# Reshaping a minibinder against a bacterial Roadblock/LAMTOR2 protein

The target was a bacterial Roadblock/LAMTOR2 domain-containing protein.

Target sequence: MGRMDDACKNVVTAVEGAIACGVVDLDTGMLLGINNGAQYTQTLNEIVAAATMDMFRGPNIMRIQQMVRVHRGLPENGENYFDEVHIVSKNNFHFAKTLRGGRAVIMLVTRKSTNIGMGWAQLRAAIPSVEPLVP

Starting binder: HPSKDSVNPLFALLELPHSIFGDVEKVIQKMPIDGVPVNLVLVPDEDDPDNPSLYVVPDDDFDFDDDFDEDDPDVVEIDEDFAEFLEELLDE

Here is the predicted structure of the unmutated complex.
């Protein structure tokens, strides 16, 4: 997991305005690697990982997918993960992309001064380095 | 304020830990449905925080920093009443 921490650090270094980058196993909710400021404790990182799992794999998101499929007249049984998620908050941009067909997710947090296109480009460029490290 | 009386299932995504996401202004989620990407755009309303808007936007040229036309006939708003109607239909 030290190699995953290094991969997260490389993303943070490559993206101007980046604050943190982490990788979460979506089957277990465990944090596989992270690079962030010293202000985050182990407990806070574990809460982030669990909340991230719920966002991508929780019953609420599964219900949303079902509602969208019914509205579009599609079969109810389908893949139940998001590919990419962008969250705009008051102070930050958040970038999340699934790995290994939805087995894990990489997340990047930046200041709002970060160029959104460059944030996505660098996050996507990191996938070949990060994806093999997912157990 | 009736902020807690109109919870729909989609609003739960906005209750994730505040220390990570802060005050959320927009969430865009891209997902494949039968291999066709669609965009879910969740827009909280600071004047009516109990009723965030959720839109399904076609993925042709929609990008993370783009706007969309709410009146476009291909854009579908999923609101609390629509979600409750579908839940009753599906929960049979």
């Amino acid at each position: 997991m030290g190699r995953m921490d290094d991969a997260c650090k490389n993303v943070v270094t490559a993206v101007e305005g980046a604050i943190a980058c982490g990788v979460v196993d979506l089957d277990t909710g465990m944090l596989l690697g992270i690079n962030n400021g010293a202000q985050y404790t182990q407990t806070l990182n574990e809460i982030v990982a669990a909340a991230t799992m719920d966002m991508f794999r929780g019953p609420n998101i599964m219900r949303i997918q079902q509602m969208v499929r019914v509205h579009r007249g599609l079969p109810e049984n389908g893949e139940n993960y998001f590919d990419e998620v962008h969250i705009v908050s008051k102070n930050n941009f958040h970038f999340a992309k699934t790995l290994r067909g939805g087995r894990a997710v990489i997340m990047l947090v930046t200041r709002k001064s970060t160029n959104i296109g460059m944030g996505w480009a660098q996050l996507r460029a990191a996938i070949p380095s990060v994806e093999p490290l997912v157990p | 304020h009736p902020s807690k009386d109109s919870v729909n299932p989609l609003f739960a995504l906005l209750e994730l830990p505040h220390s990570i996401f802060g005050d959320v202004e927009k969430v865009i989620q891209k997902m494949p449905i039968d291999g066709v990407p669609v965009n879910l755009v969740l827009v909280p309303d600071e004047d009516d925080p109990d009723n965030p808007s959720l839109y399904v936007v076609p993925d042709d040229d929609f990008d993370f920093d783009d706007d969309f036309d709410e009146d476009d006939p291909d854009v579908v708003e999923i609101d609390e009443d629509f979600a409750e109607f579908l839940e009753e239909l599906l929960d049979e």

All structures and effects on binding described here were predicted by computation, and none was measured.

## Round 1

The first replacements were P9->L/F21->N, both in the binder's first helix. P9 only grazed target N60, while F21 lay against target I87 and H94 and made a backbone hydrogen bond with S89.

The design ranked lower than the start, which remained the running best. L9 found no lasting partner, and N21 kept only the hydrogen bond. A small amide probably could not cover the surface that the ring had, though position 9 may have contributed.

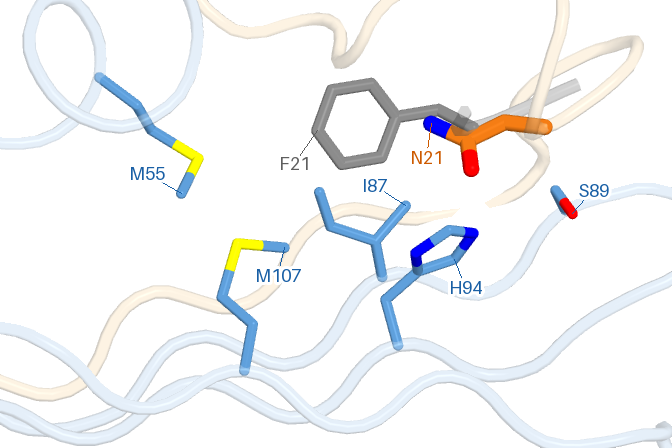
F21->N near target I87, S89 and H94, with the old side chain gray, the new one orange and target residues blue. Each close-up shows one of several predicted models, with close polar atoms joined by dashes; the text goes by what most predictions agree on, which may be fewer bonds.

## Round 2

In K26->S/D34->W/V76->Y, only K26 had a steady role at the interface: it sat in the binder's first strand, hydrogen-bonded backbone to backbone with target V88 and resting against it.

The predicted loss was large, and the replacements were dropped. The binder could not be placed with confidence, so there were no new contacts to interpret. Serine may have supported the strand poorly, or the added aromatics may have disturbed the fold.

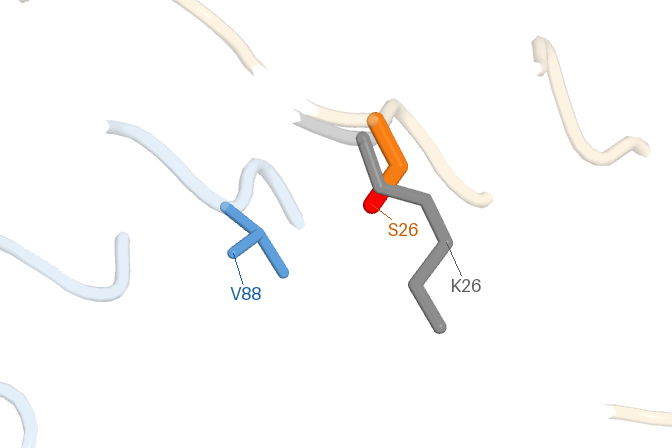
K26->S beside target V88.

## Round 3

Q29->L/K30->R lay further along that strand. Q29 touched target F82 and V85, and the backbone of K30 paired with target D83 and E84.

The modelled interaction got stronger, making this the running best. L29 added target I61 to its neighbours, a greasy group well suited to leucine. R30 preserved the backbone pairing and formed a salt bridge with target E84, despite approaching the positive R124. Either replacement could have supplied the gain.

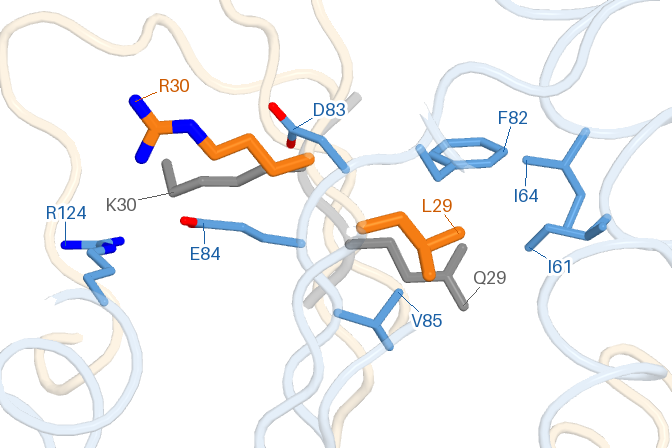
Q29->L/K30->R among target I61, F82, D83, E84, V85 and R124.

## Round 4

L13->E/L29->Q altered the first helix and restored the strand's glutamine. L13 had touched target I64 and made a backbone hydrogen bond with N60, while L29 met target I61, F82 and V85.

The ranking was essentially unchanged, so the running best stayed. In a shifted pose, E13 hydrogen-bonded to target N60 and formed a salt bridge with R63, and Q29 bonded to the backbone of target M55. These polar links may have offset lost hydrophobic contact, including that of binder L16 with target M55 and I87.

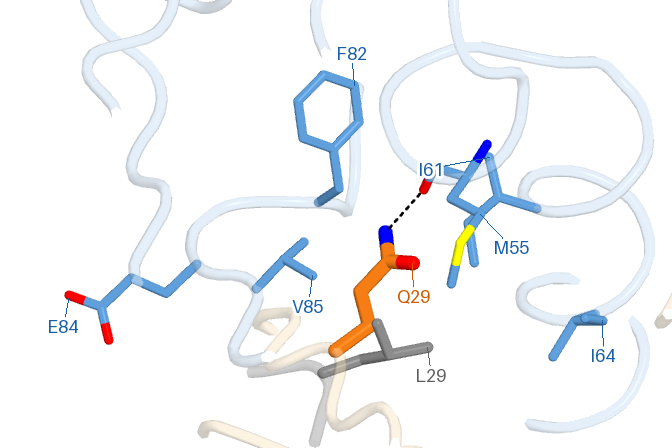
L29->Q near target M55, I61, F82 and V85.

## Round 5

Next came L13->V/P17->A/I33->M. In the first helix, L13 contacted target N60 and I64, and P17 touched target A51. I33, in the loop after the first strand, leaned on target L74.

The modelled interface improved, and all three were carried forward. V13 nestled among target M55, N60, I61 and I64, A17 met M55, and M33 stretched across R69, R72 and L74. A smaller residue at 13 and the removal of a proline may have seated the helix better, while flexible methionine could lie along the arginines' carbon stems. Their shares were not separated.

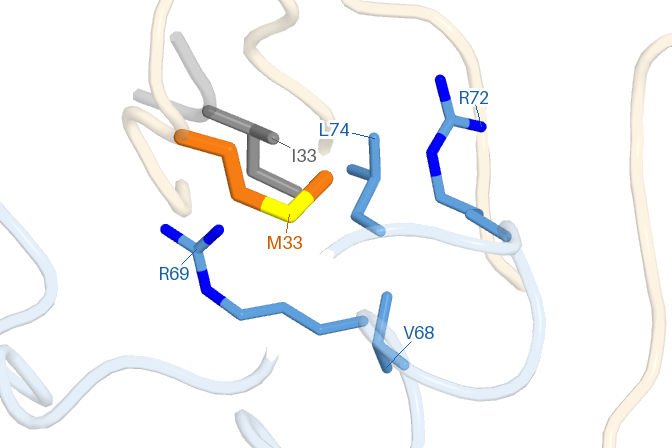
I33->M beside target V68, R69, R72 and L74.

## Round 6

G22->L/D23->E/L40->I changed the loop before the first strand and a position in the second strand. G22 brushed target S89, D23 shared a backbone hydrogen bond with target K90, and L40 rested on target V68 and F82.

A predicted loss followed, and none was kept. E23 gained a salt bridge with target K90, but L22 made only glancing contact and I40 lost target F82. The loop may have needed glycine's flexibility, or isoleucine may have fitted less well than leucine.

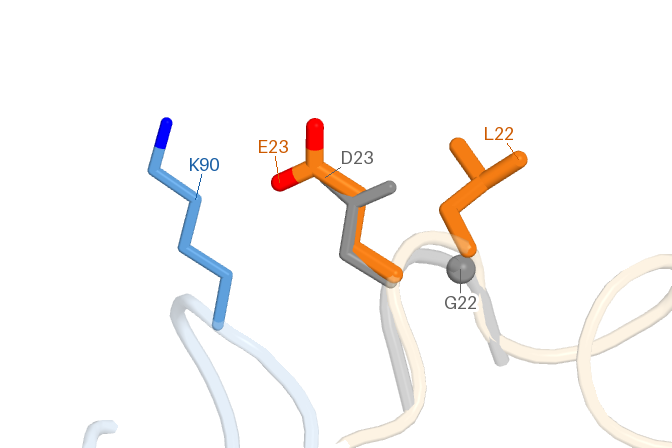
G22->L/D23->E next to target K90.

## Round 7

The pair tried here was P9->A/F64->E. P9 by now touched target N60 and R63, and the binder's loop residue F64 lay against target H86 and W120.

The modelled interaction got weaker, leaving the running best in place. A9 still reached the target, at N60 and I64, but E64 gave up both ring partners and merely skimmed target I116. A carboxylate is a poor substitute on an aromatic surface, which made position 64 the likelier cause.

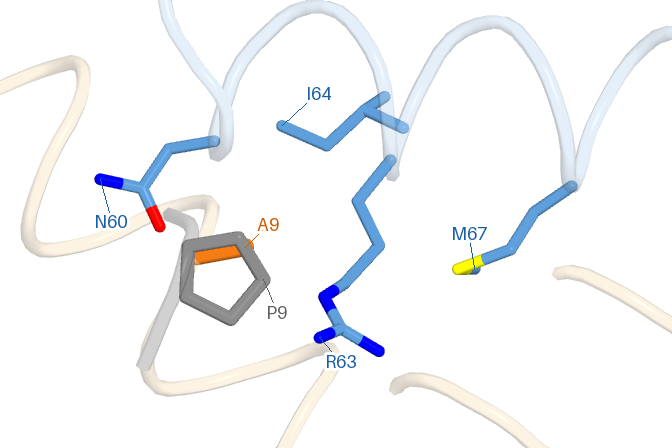
P9->A near target N60, R63, I64 and M67.

## Round 8

F21->K/D91->L involved both binder helices. F21 sat against target I87, H94 and M107, and D91, near the end of the second helix, formed a salt bridge with target R63.

This variant ranked lower and was set aside. K21 retained only target H94, and L91 had no stable contact. Thinner packing at 21 and the missing charge pair were both plausible costs.

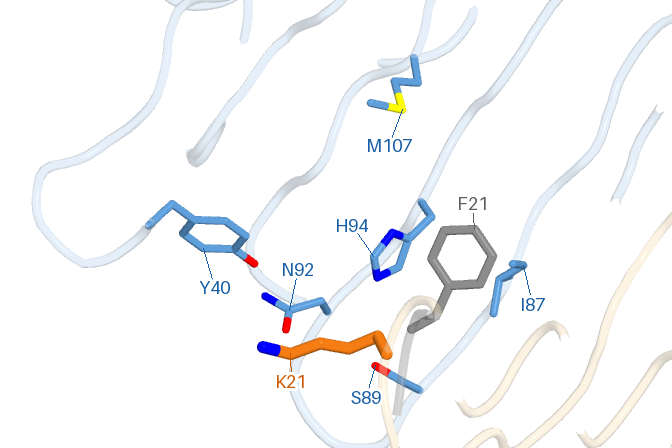
F21->K near target I87, H94 and M107.

## Round 9

K26->L/L40->M placed a replacement in each of the first two strands. K26 paired with and touched target V88, while L40 contacted target V68 and F82.

The modelled interface deteriorated, so neither was retained. L26 reproduced the lysine's contacts, and M40 traded target V68 for I64 while keeping F82. As in round 6, losing leucine at 40 meant losing one of its partners, a possible but unproven reason.

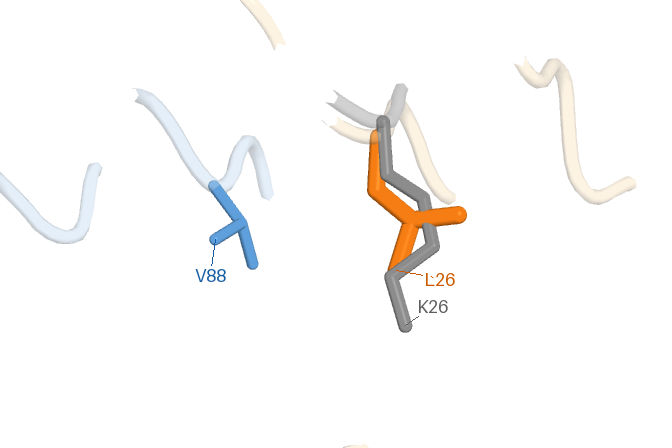
K26->L beside target V88.

## Round 10

Both replacements in F82->M/E87->F were in the binder's second helix. Binder F82 touched target H71, and binder E87 formed a salt bridge with target R63.

The result was a predicted gain and a new running best. M82 made no persistent target contact, but F87 settled against target R63, I64 and M67. Binder I78 also gained target M67, and binder L86 gained H71. Covering this largely hydrophobic helical face was probably worth more than the salt bridge, although M82 may have helped its neighbours rearrange.

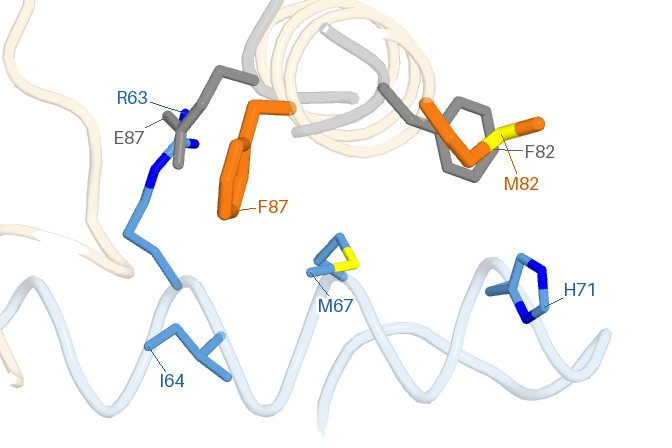
F82->M/E87->F beside target R63, I64, M67 and H71.

## Round 11

D34->E/D66->E lengthened two acidic side chains in binder loops. D34 had a salt bridge with target R69, whereas D66 had no regular partner.

The modelled interaction held level, and the running best was retained. Neither glutamate engaged the target steadily, suggesting that the bridge to R69 contributed little.

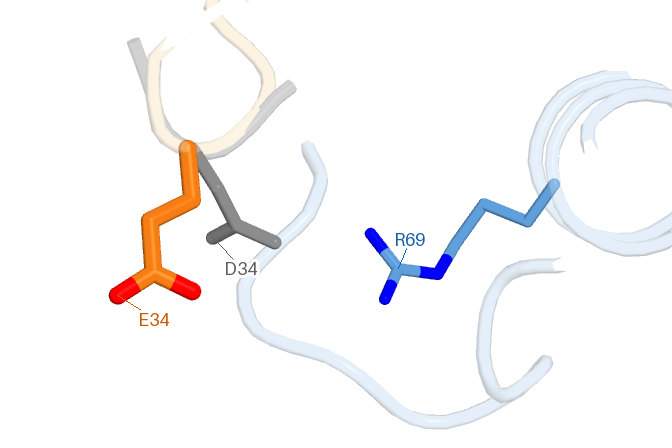
D34->E near target R69.

## Round 12

F21->R/K26->M revisited the binder residues that met target I87, H94 and M107 (F21) and target V88 (K26).

The design ranked about level with the running best and did not displace it. R21 kept target I87 and H94, reached V109 and hydrogen-bonded to Y40, while M26 kept the contacts with V88. Arginine's long stem and flat tip may have stood in for the ring, since asparagine and lysine had both let go of I87.

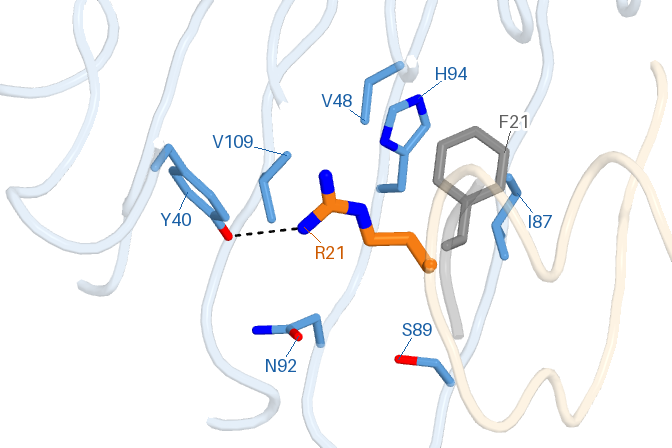
F21->R among target Y40, I87, H94 and V109.

## Round 13

In P9->A/K26->F/P52->A, P9 had been touching target N60 and R63, K26 was paired with target V88, and the loop residue P52 had no consistent target contact.

The modelled interface deteriorated sharply, and all three were discarded. A9 and F26 kept their predecessors' contacts, and A52 made no steady ones. Elsewhere, binder D34, D65 and I78 lost target R69, I116 and M67, respectively. The local contacts did not explain so large a drop.

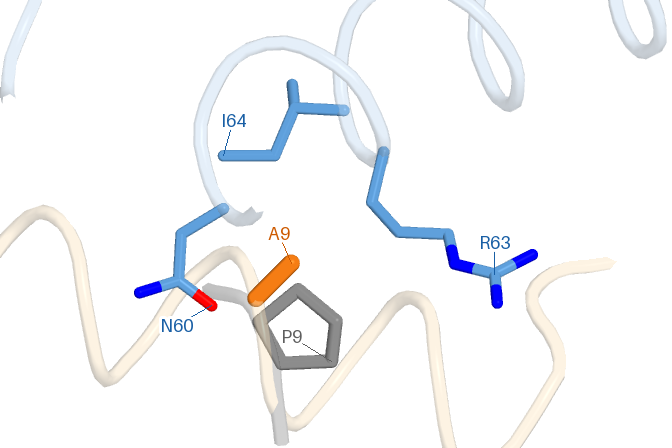
P9->A near target N60, R63 and I64.

## Round 14

D5->E/S6->L/K26->F combined replacements in the binder's opening loop, where neither residue had a fixed target partner, with one at the lysine facing target V88.

It ranked far lower, so the running best stood. E5 reached target M67, L6 reached I64, and F26 stayed paired with V88. However, binder M31 lost target V68, and the D34 and D65 contacts vanished again. Suspicion fell on F26, which this design shared with round 13.

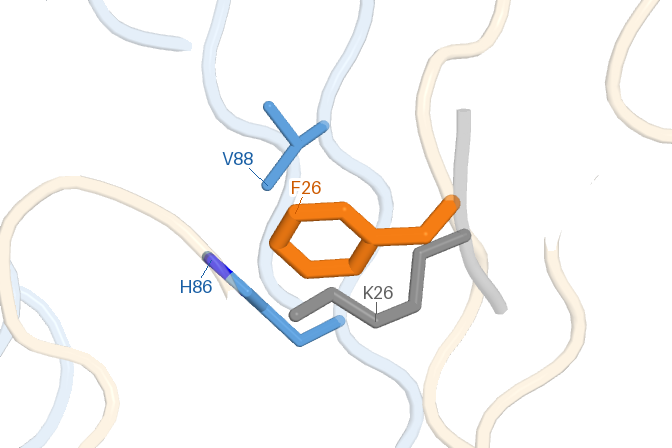
K26->F beside target H86 and V88.

## Round 15

D5->E/K26->F repeated that combination without the replacement at 6. D5 had no steady contact, and K26 lay against target V88.

Again the predicted loss was large, and the pair was rejected. E5 did not engage the target, F26 kept the V88 contacts, and binder D34 and D65 once more lost their partners. Although never tested alone, F26 was the likely cause in all three rounds. Its rigid bulk may have disturbed the binder in a way that flexible lysine and methionine did not, but its own contacts revealed no mechanism.

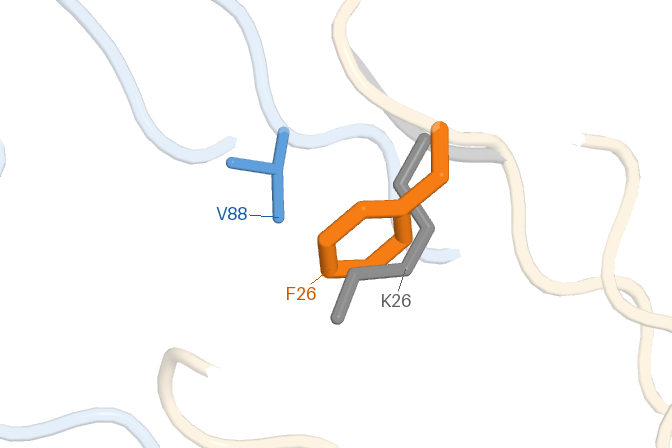
K26->F next to target V88.

## Round 16

M33->V/F64->V shortened two binder loop residues. M33 spanned target R69, R72 and L74, and F64 touched target H86 and W120.

The modelled interaction got weaker, and neither replacement was kept. V33 reached only target R72, while V64 contacted target H86 and I116 but lost W120. Valine was probably too short at one or both sites.

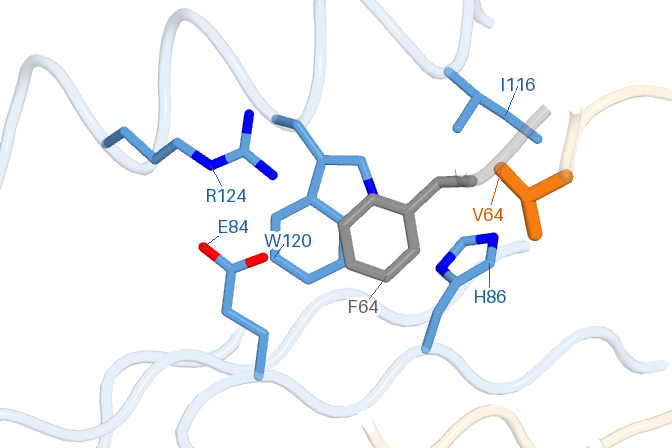
F64->V near target H86, I116 and W120.

## The resulting design

The best design came from round 10 and carried L13->V/P17->A/Q29->L/K30->R/I33->M/F82->M/E87->F. It ranked far higher than the start, with a confidently predicted interface.

Final binder: HPSKDSVNPLFAVLELAHSIFGDVEKVILRMPMDGVPVNLVLVPDEDDPDNPSLYVVPDDDFDFDDDFDEDDPDVVEIDEDMAEFLFELLDE

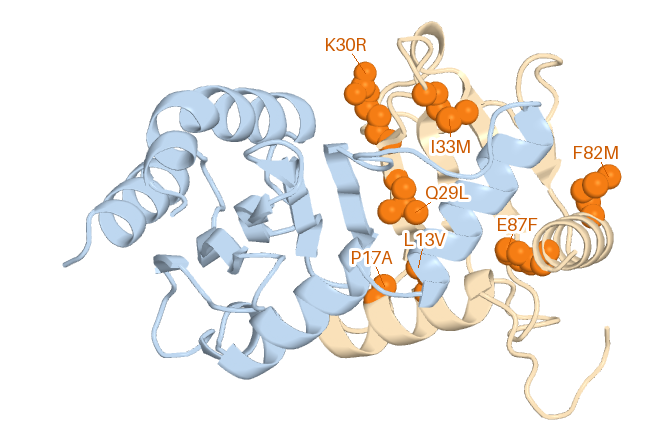
The whole final complex, with the target pale blue, the binder pale orange and side chains that differ from the start as orange spheres.

## What this target wants from a binder

The predictions favored a binder whose residues 23 to 30 paired backbone to backbone with the target's edge from D83 to K90. Along that stretch, the best design had hydrophobic L29 facing target I61, F82 and V85, and positive R30 beside D83 and E84, although glutamine at 29 was tolerated alongside E13.

They also favored nonpolar cover for the target's helical face: compact V13 at M55, I61 and I64, L40 at V68 and F82, long M33 at R69, R72 and L74, and aromatic F87 at R63, I64 and M67. Binder position 21 seemed to need a large side chain reaching both target I87 and H94, either phenylalanine or arginine, and binder position 64 did best with a ring against target H86 and W120.

The clearest thing to avoid was phenylalanine at binder position 26, where lysine or methionine appeared acceptable. With less certainty, since the replacements came in groups, the predictions disfavored asparagine or lysine at 21, shorter residues at 33 and 64, and replacing L40. Salt bridges were an unreliable guide: one was added in a design that ranked lower, and another was traded for hydrophobic contact in a predicted gain.